# Nanobody mutations against a Streptomyces helicase associated domain

The target was a helicase associated domain-containing protein from an unclassified Streptomyces.

Target sequence: MKASITRALADARLDDARQYRAAHGHLDPPAPTVVNGRRLDAWIRVQRARRHLGRLTPQQITALDELAIRW

Starting nanobody, numbered sequentially along the chain: QVQLVESGGGLVQAGASLRLSCAASGSILTSGFNVMGWYRQAPGKQRELVAAIDVDDGVTNYADSVKGRFTISRDRAKNMVYLQMNSLKPEDTAVYYCNFISYDGDIYQDSWGQGTQVTVSS

Co-folded model of the target and the binder:
Amino acid sequence: MKASITRALADARLDDARQYRAAHGHLDPPAPTVVNGRRLDAWIRVQRARRHLGRLTPQQITALDELAIRW
Amino acid sequence: QVQLVESGGGLVQAGASLRLSCAASGSILTSGFNVMGWYRQAPGKQRELVAAIDVDDGVTNYADSVKGRFTISRDRAKNMVYLQMNSLKPEDTAVYYCNFISYDGDIYQDSWGQGTQVTVSS
């Protein structure tokens, strides 16, 4: 069940990113940027670090690429 | 917040070696995502990743320009991260910065050191 909880947290954060992208036309939130009570800028920085270490699945990379994340 | 202090920089000739150290102090998460990285910035250039290590499981990654020459490692007991730089080239000249990212889904930390200068003369 811990994997399910982690996956659910990632889905909520990805939804935050989608909301920001829809509202602003890009995914480059300045620090600090809070969406739904969560630091979106912080989460994006962490996704870049995870990608650099090979920690993201292809599905996760694709979802963020579709939101125009810059790696 | 973790505080980071780099050391070990200096002026060396091409082909030499240096070992950089990054001392971490303060509160460190025992769970979540914890990554130490070395970045460098040459005059007039953007800061770039050199090497990163997941401090919990030891998985590493390197920039292509340093693969085979640089090695990142950690000493968990001392809260130290090192960058062994061998076969140094003039293009390695830069200020080297240590970075620590910590994230557990709620608590986030992104700490930088002040930098240590590495100068490689031909």
């Amino acid at each position: 069940m811990k994997a399910s909880i982690t996956r659910a947290l990632a889905d909520a954060r990805l939804d935050d990113a989608r909301q920001y992208r829809a509202a602003h036309g890009h995914l480059d939130p300045p620090a600090p940027t809070v969406v739904n009570g969560r630091r979106l800028d912080a989460w994006i920085r962490v996704q870049r670090a995870r990608r650099h270490l090979g920690r993201l699945t292809p599905q996760q990379i694709t979802a963020l690429d579709e939101l125009a994340i810059r790696w | 917040q973790v505080q980071l202090v780099e050391s070990g920089g200096g002026l060396v000739q091409a082909g030499a070696s240096l070992r950089l150290s990054c001392a971490a102090s303060g509160s460190i998460l025992t769970s979540g995502f914890n990554v130490m990285g070395w970045y460098r910035q040459a005059p007039g250039k953007q800061r770039e990743l050199v090497a990163a290590i997941d401090v919990d499981d030891g998985v590493t990654n390197y920039a292509d320009s340093v693969k085979g020459r640089f090695t990142i490692s950690r000493d968990r007991a001392k809260n130290m991260v090192y960058l062994q730089m061998n076969s140094l080239k003039p293009e390695d000249t830069a200020v080297y910065y240590c970075n620590f990212i910590s994230y557990d889904g709620d608590i986030y930390q992104d700490s930088w050191g002040q930098g240590t200068q590495v100068t490689v003369s031909s």

All structures and outcomes here were computed rather than measured, so real binding may differ.

## CDR2 and CDR3 at the target's arginines

The first mutant combined D to E at position 57, Y to W at position 103 and D to Y at position 110, and was predicted to be deleterious. In the starting nanobody, D57 of CDR2 formed a salt bridge with target R55. In CDR3, Y103 hydrogen-bonded to target R13 and lay against V46, while D110 paired with target R45. The mutant could not be placed reliably, and no single mutation could be blamed.

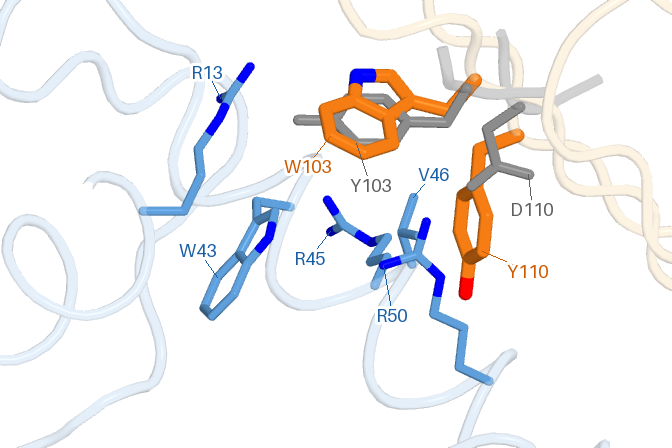
Y to W at position 103 and D to Y at position 110, with old side chains gray, new ones orange, and target R13, W43, R45, V46 and R50 blue. Each close-up shows one of several predicted models, with close polar atoms joined by dashes; the text follows the consensus of the predictions, so the two can differ.

N to D at position 99 made the nanobody less likely to bind, by the model. N99, in CDR3, had hydrogen-bonded to target R45. An acid might seem a natural partner for arginine, but the mutant had no dependable pose, leaving the result unexplained.

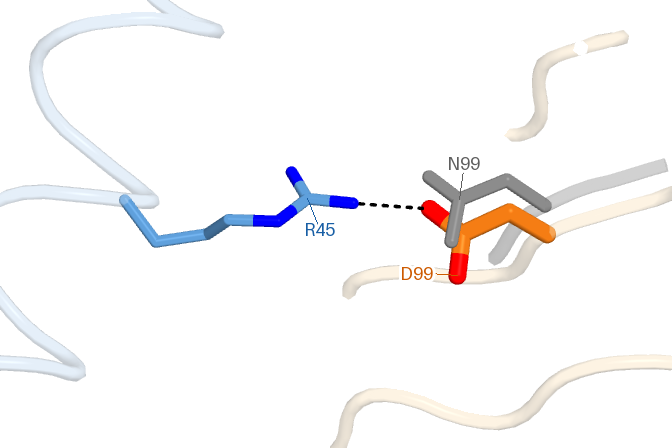
N to D at position 99, beside target R45.

## CDR1 and CDR2 around target L53

F to G at position 33 was predicted to be strongly deleterious. The F33 ring, in CDR1, had rested on target V46, A49, R50 and L53. Glycine has no side chain to cover this largely nonpolar helical patch, which may be why the model found no convincing complex.

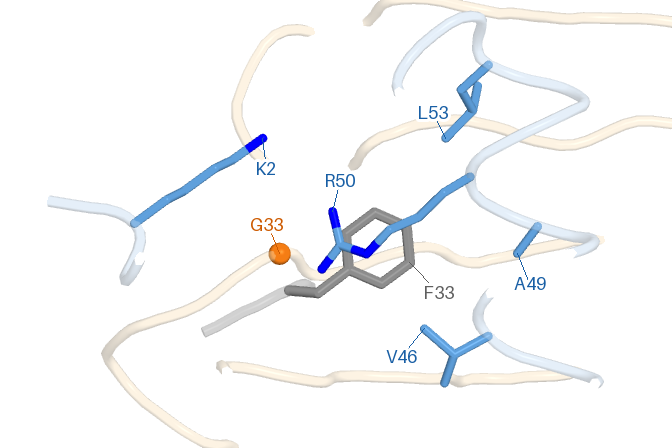
F to G at position 33, with target K2, V46, A49, R50 and L53.

With N to T at position 61, the nanobody was more likely to bind, by the model. N61, in CDR2, had touched target H52 and hydrogen-bonded to its backbone. T61 kept both interactions and also reached target L53, plausibly because threonine offers a methyl group beside its hydroxyl. This mutant became the best design so far, and T61 was carried forward.

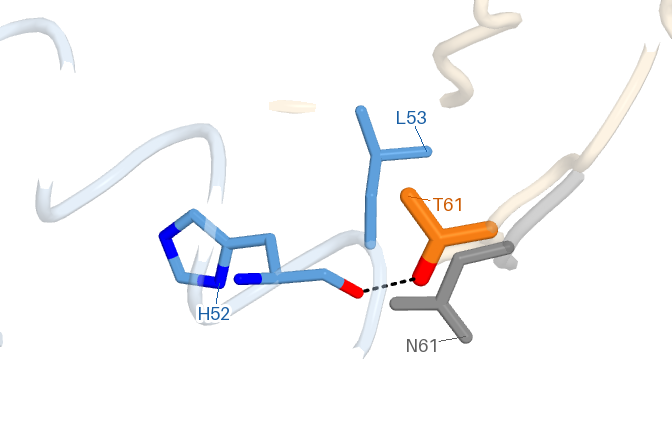
N to T at position 61, beside target H52 and L53.

F to L at position 33, V to N at position 35 and D to S at position 110 together made binding much less likely in the model. Binder F33 and V35 had both touched target L53, and binder D110 had paired with target R45. No reliable pose emerged. Reduced nonpolar contact and the lost charge could each have contributed.

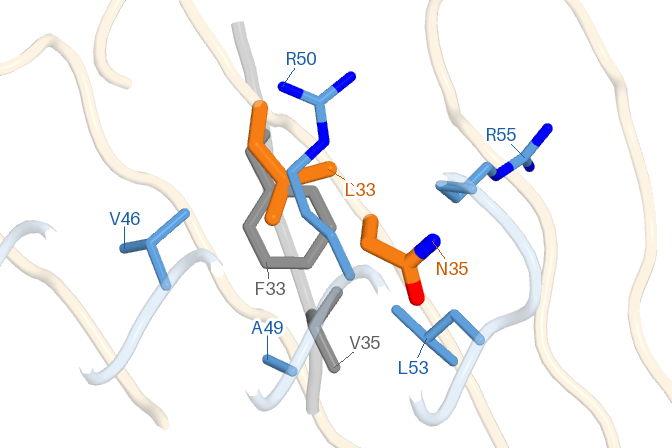
F to L at position 33 and V to N at position 35, with target V46, A49, R50, L53 and R55.

## CDR3 and CDR1 along the helix bearing target R45

I to R at position 101 was strongly deleterious in the prediction. I101, in CDR3, had lain against target R45, and the mutant could not be positioned with confidence. A long, positive side chain may have crowded or repelled that arginine.

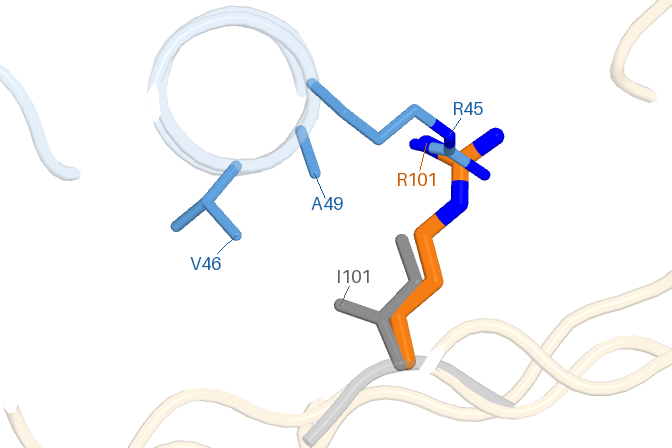
I to R at position 101, overlaid on the earlier design's pose, with target R45, V46 and A49.

The next mutant carried F to P at position 33, N to H at position 99 and D to N at position 110, and was far less likely to bind, by the model. It removed the ring from the target helix and altered the hydrogen-bonding and charged partners of target R45 in CDR3. Its pose was uncertain, and the effects could not be separated.

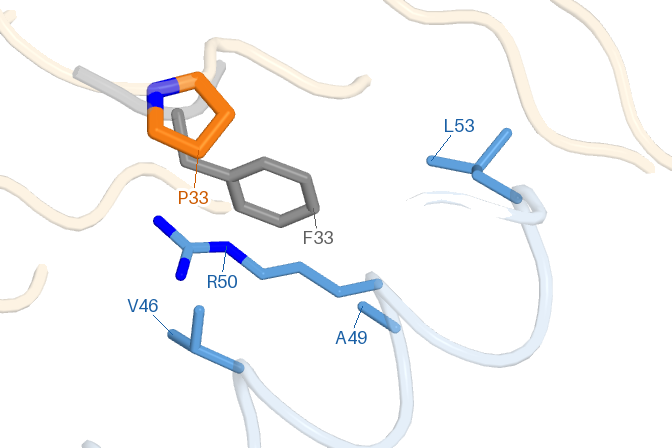
F to P at position 33, overlaid on the earlier design's pose, with target V46, A49, R50 and L53.

N to V at position 34 was predicted to be highly deleterious. N34, in CDR1, had no consistent contact with the target, yet the mutant lacked a credible pose. The contacts did not explain this, although a change in loop shape beside binder F33 was one possibility.

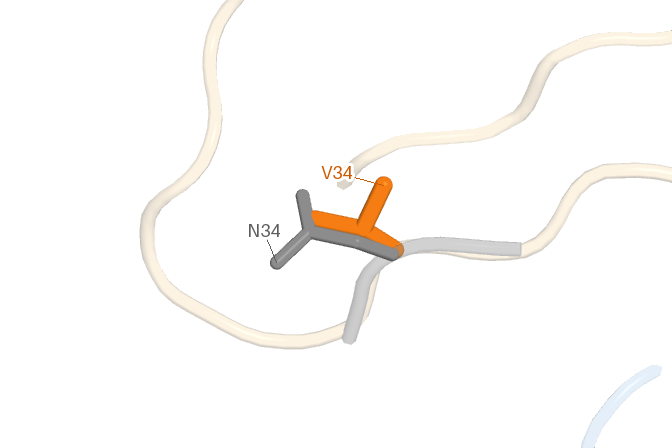
N to V at position 34, with no target residue near enough to draw.

After I to Y at position 101, the model rated binding much less likely. Isoleucine had fitted against target R45, whereas the tyrosine mutant gave no trustworthy complex. Together with the arginine result, this suggested limited room for large or polar side chains.

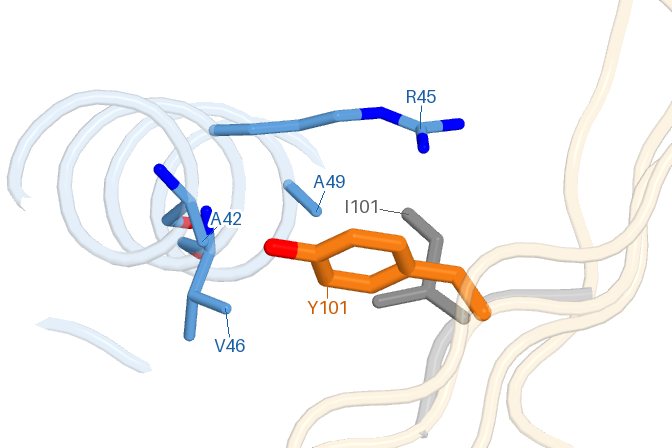
I to Y at position 101, with target A42, R45, V46 and A49.

## Around target R13 and V46

G to Q at position 105 was predicted to be deleterious. The backbone of G105, in CDR3, had hydrogen-bonded to target R13. Q105 made no lasting contact, although binder D106 gained a salt bridge to R13. Glycine allows backbone angles that other residues disfavor, and the original bond may have depended on them.

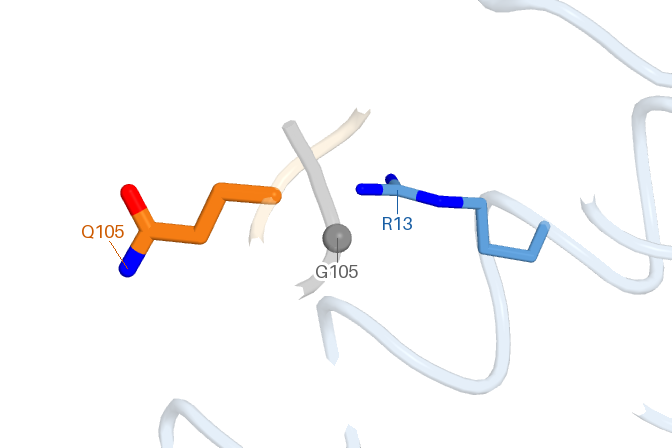
G to Q at position 105, near target R13.

F to Y at position 33 left the nanobody far less likely to bind, by the model. Tyrosine only adds a hydroxyl to the ring that had covered target V46, A49, R50 and L53, yet the pose became uncertain. The patch may have offered that group neither space nor a hydrogen-bond partner.

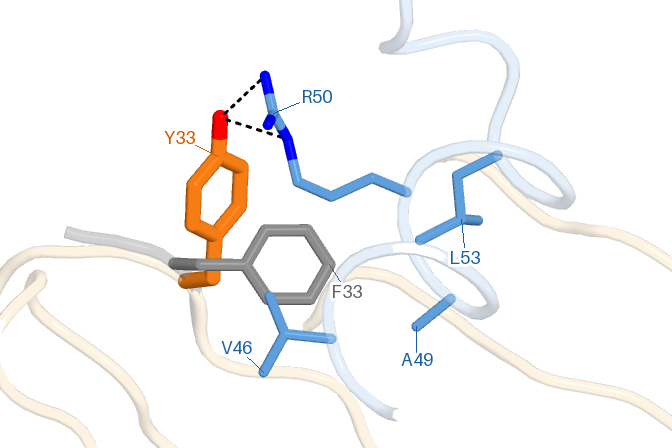
F to Y at position 33, with target V46, A49, R50 and L53.

For Y to M at position 103, the predicted effect was strongly deleterious. In the best design so far, Y103 hydrogen-bonded to target R13 and leaned on W43 and V46. Methionine touched target A42, W43 and V46 but lost the hydrogen bond, while binder D106 gained a salt bridge to R13. Nonpolar contact alone seemed insufficient at position 103.

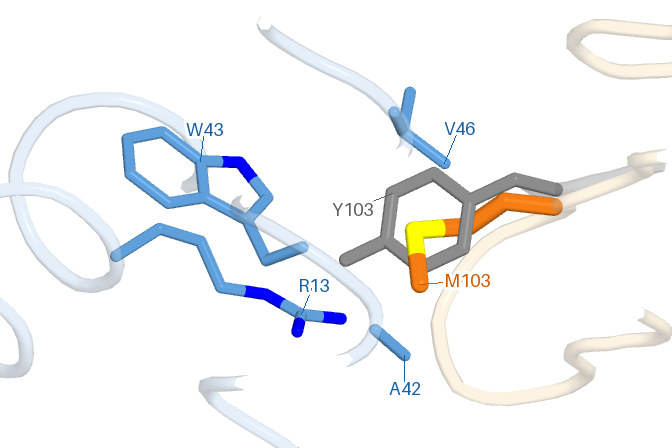
Y to M at position 103, with target R13, A42, W43 and V46.

N to V at position 34, I to L at position 101 and I to R at position 107 were jointly predicted to be beneficial. L101 lay against target R45 as isoleucine had, and binder positions 34 and 107 made no persistent target contact before or after. The contacts did not explain the gain, and no mutation could be credited individually. V34 had been strongly unfavorable alone, so its effect apparently depended on context. All three mutations entered the best design so far.

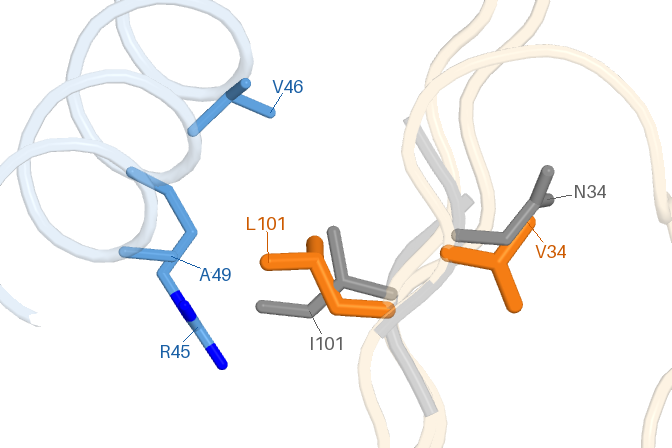
I to L at position 101 and N to V at position 34, with target R45, V46 and A49.

Y to E at position 103 made binding more likely, according to the model. Tyrosine's hydrogen bond to target R13 gave way to salt bridges with both R13 and R50. Contact with target V46 remained, while that with W43 was lost. Elsewhere, binder L101 reached target V46, and binder Y108 gained a hydrogen bond to target R13 and contact with R39. Unlike methionine, glutamate could complement the neighboring positive charges, which probably outweighed losing the ring. E103 joined the best design so far.

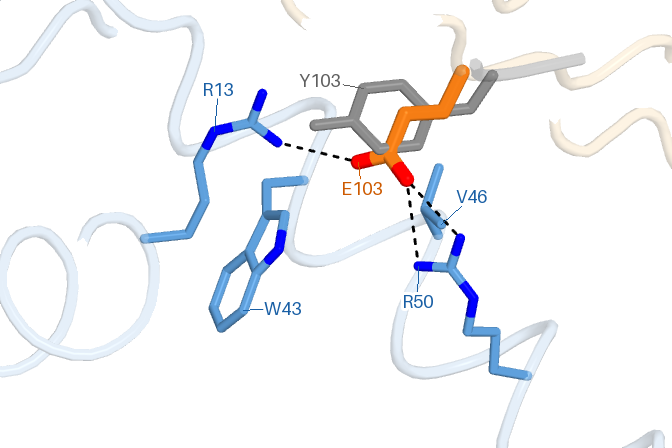
Y to E at position 103, with target R13, W43, V46 and R50.

## CDR2 at target R55 and H52, and the edge of CDR1

D to S at position 54 was predicted to be strongly deleterious. The salt bridge from D54, in CDR2, to target R55 became a hydrogen bond. Binder D56 picked up a salt bridge to R55, and binder Y108 lost contact with target R39. A nearby acid apparently could not substitute for one at position 54.

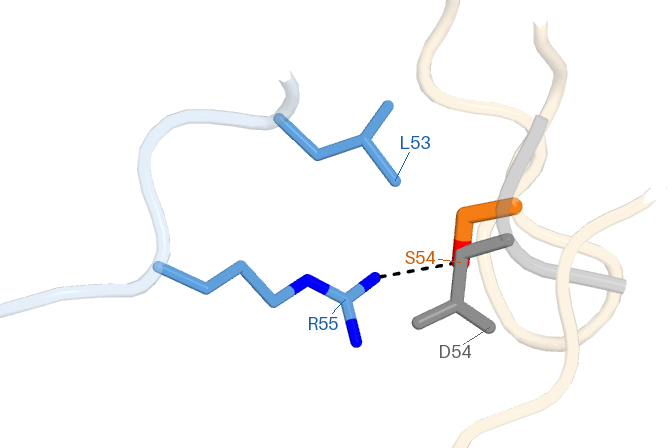
D to S at position 54, with target L53 and R55.

L to S at position 29 was roughly neutral in the prediction. Neither side chain at this CDR1 position engaged the target consistently, which fitted the lack of effect. The mutation was not kept.

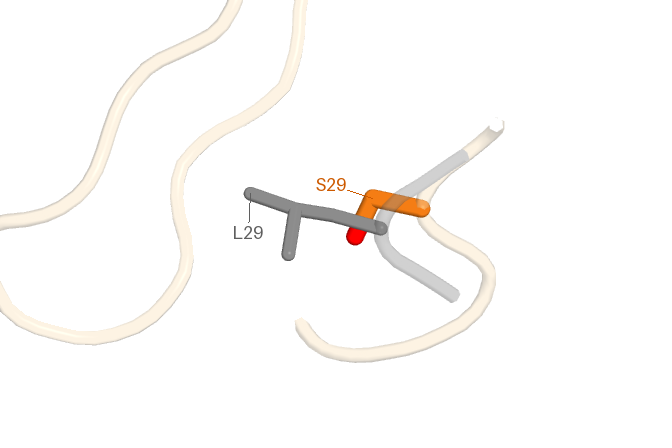
L to S at position 29, with no target residue near enough to draw.

With T to I at position 61, the nanobody was much less likely to bind, by the model. T61 had touched target H52 and L53 and hydrogen-bonded to the H52 backbone, but the mutant could not be reliably placed. Isoleucine is bulkier than threonine and lacks the side-chain hydrogen-bond donor shared by threonine and asparagine, a plausible reason for the decline.

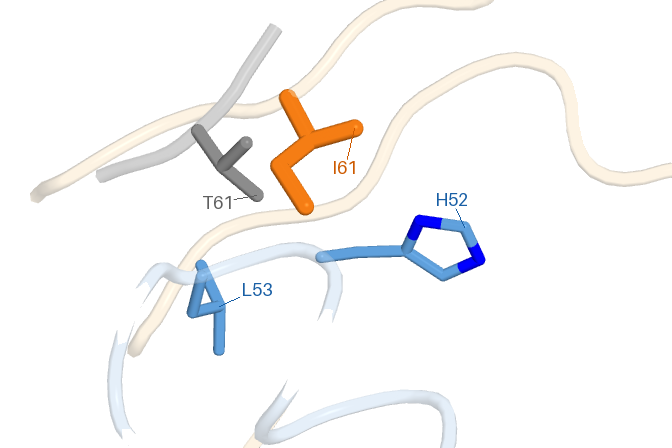
T to I at position 61, beside target H52 and L53.

## The whole interface

The best design overall carried N to V at position 34, N to T at position 61, I to L at position 101, Y to E at position 103 and I to R at position 107. By the model, it was far more likely to bind than the starting nanobody, although confidence in its interface was moderate.

Final sequence: QVQLVESGGGLVQAGASLRLSCAASGSILTSGFVVMGWYRQAPGKQRELVAAIDVDDGVTTYADSVKGRFTISRDRAKNMVYLQMNSLKPEDTAVYYCNFLSEDGDRYQDSWGQGTQVTVSS

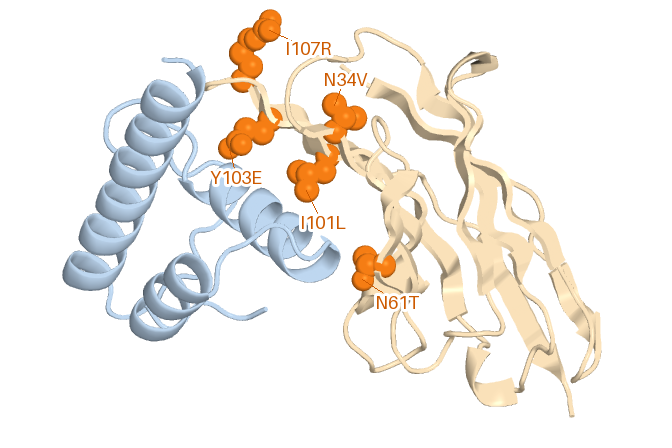
The final complex, with the target pale blue, the binder pale orange and side chains that differ from the start as orange spheres.

The predictions favored a binder that covered the target's helix with nonpolar side chains and met the surrounding arginines with well-placed acids. On the helix, that meant phenylalanine at binder position 33, accompanied by V35, and a medium-sized aliphatic residue such as leucine at 101. For charge pairing, they favored aspartate at 54 facing target R55 and glutamate at 103 between target R13 and R50. Binder D57 and D110 also retained salt bridges, though neither was mutated alone.

Smaller residues supplied the favored hydrogen bonds: threonine at 61 to the backbone of target H52, asparagine at 99 to target R45, and glycine at 105 through its own backbone to target R13. The predictions argued against removing or hydroxylating the ring at 33, placing arginine or tyrosine at 101, using purely nonpolar side chains at 61 or 103, and dropping the charge at 54. They also disfavored aspartate at 99, so a nearby target arginine was not sufficient reason to add an acid.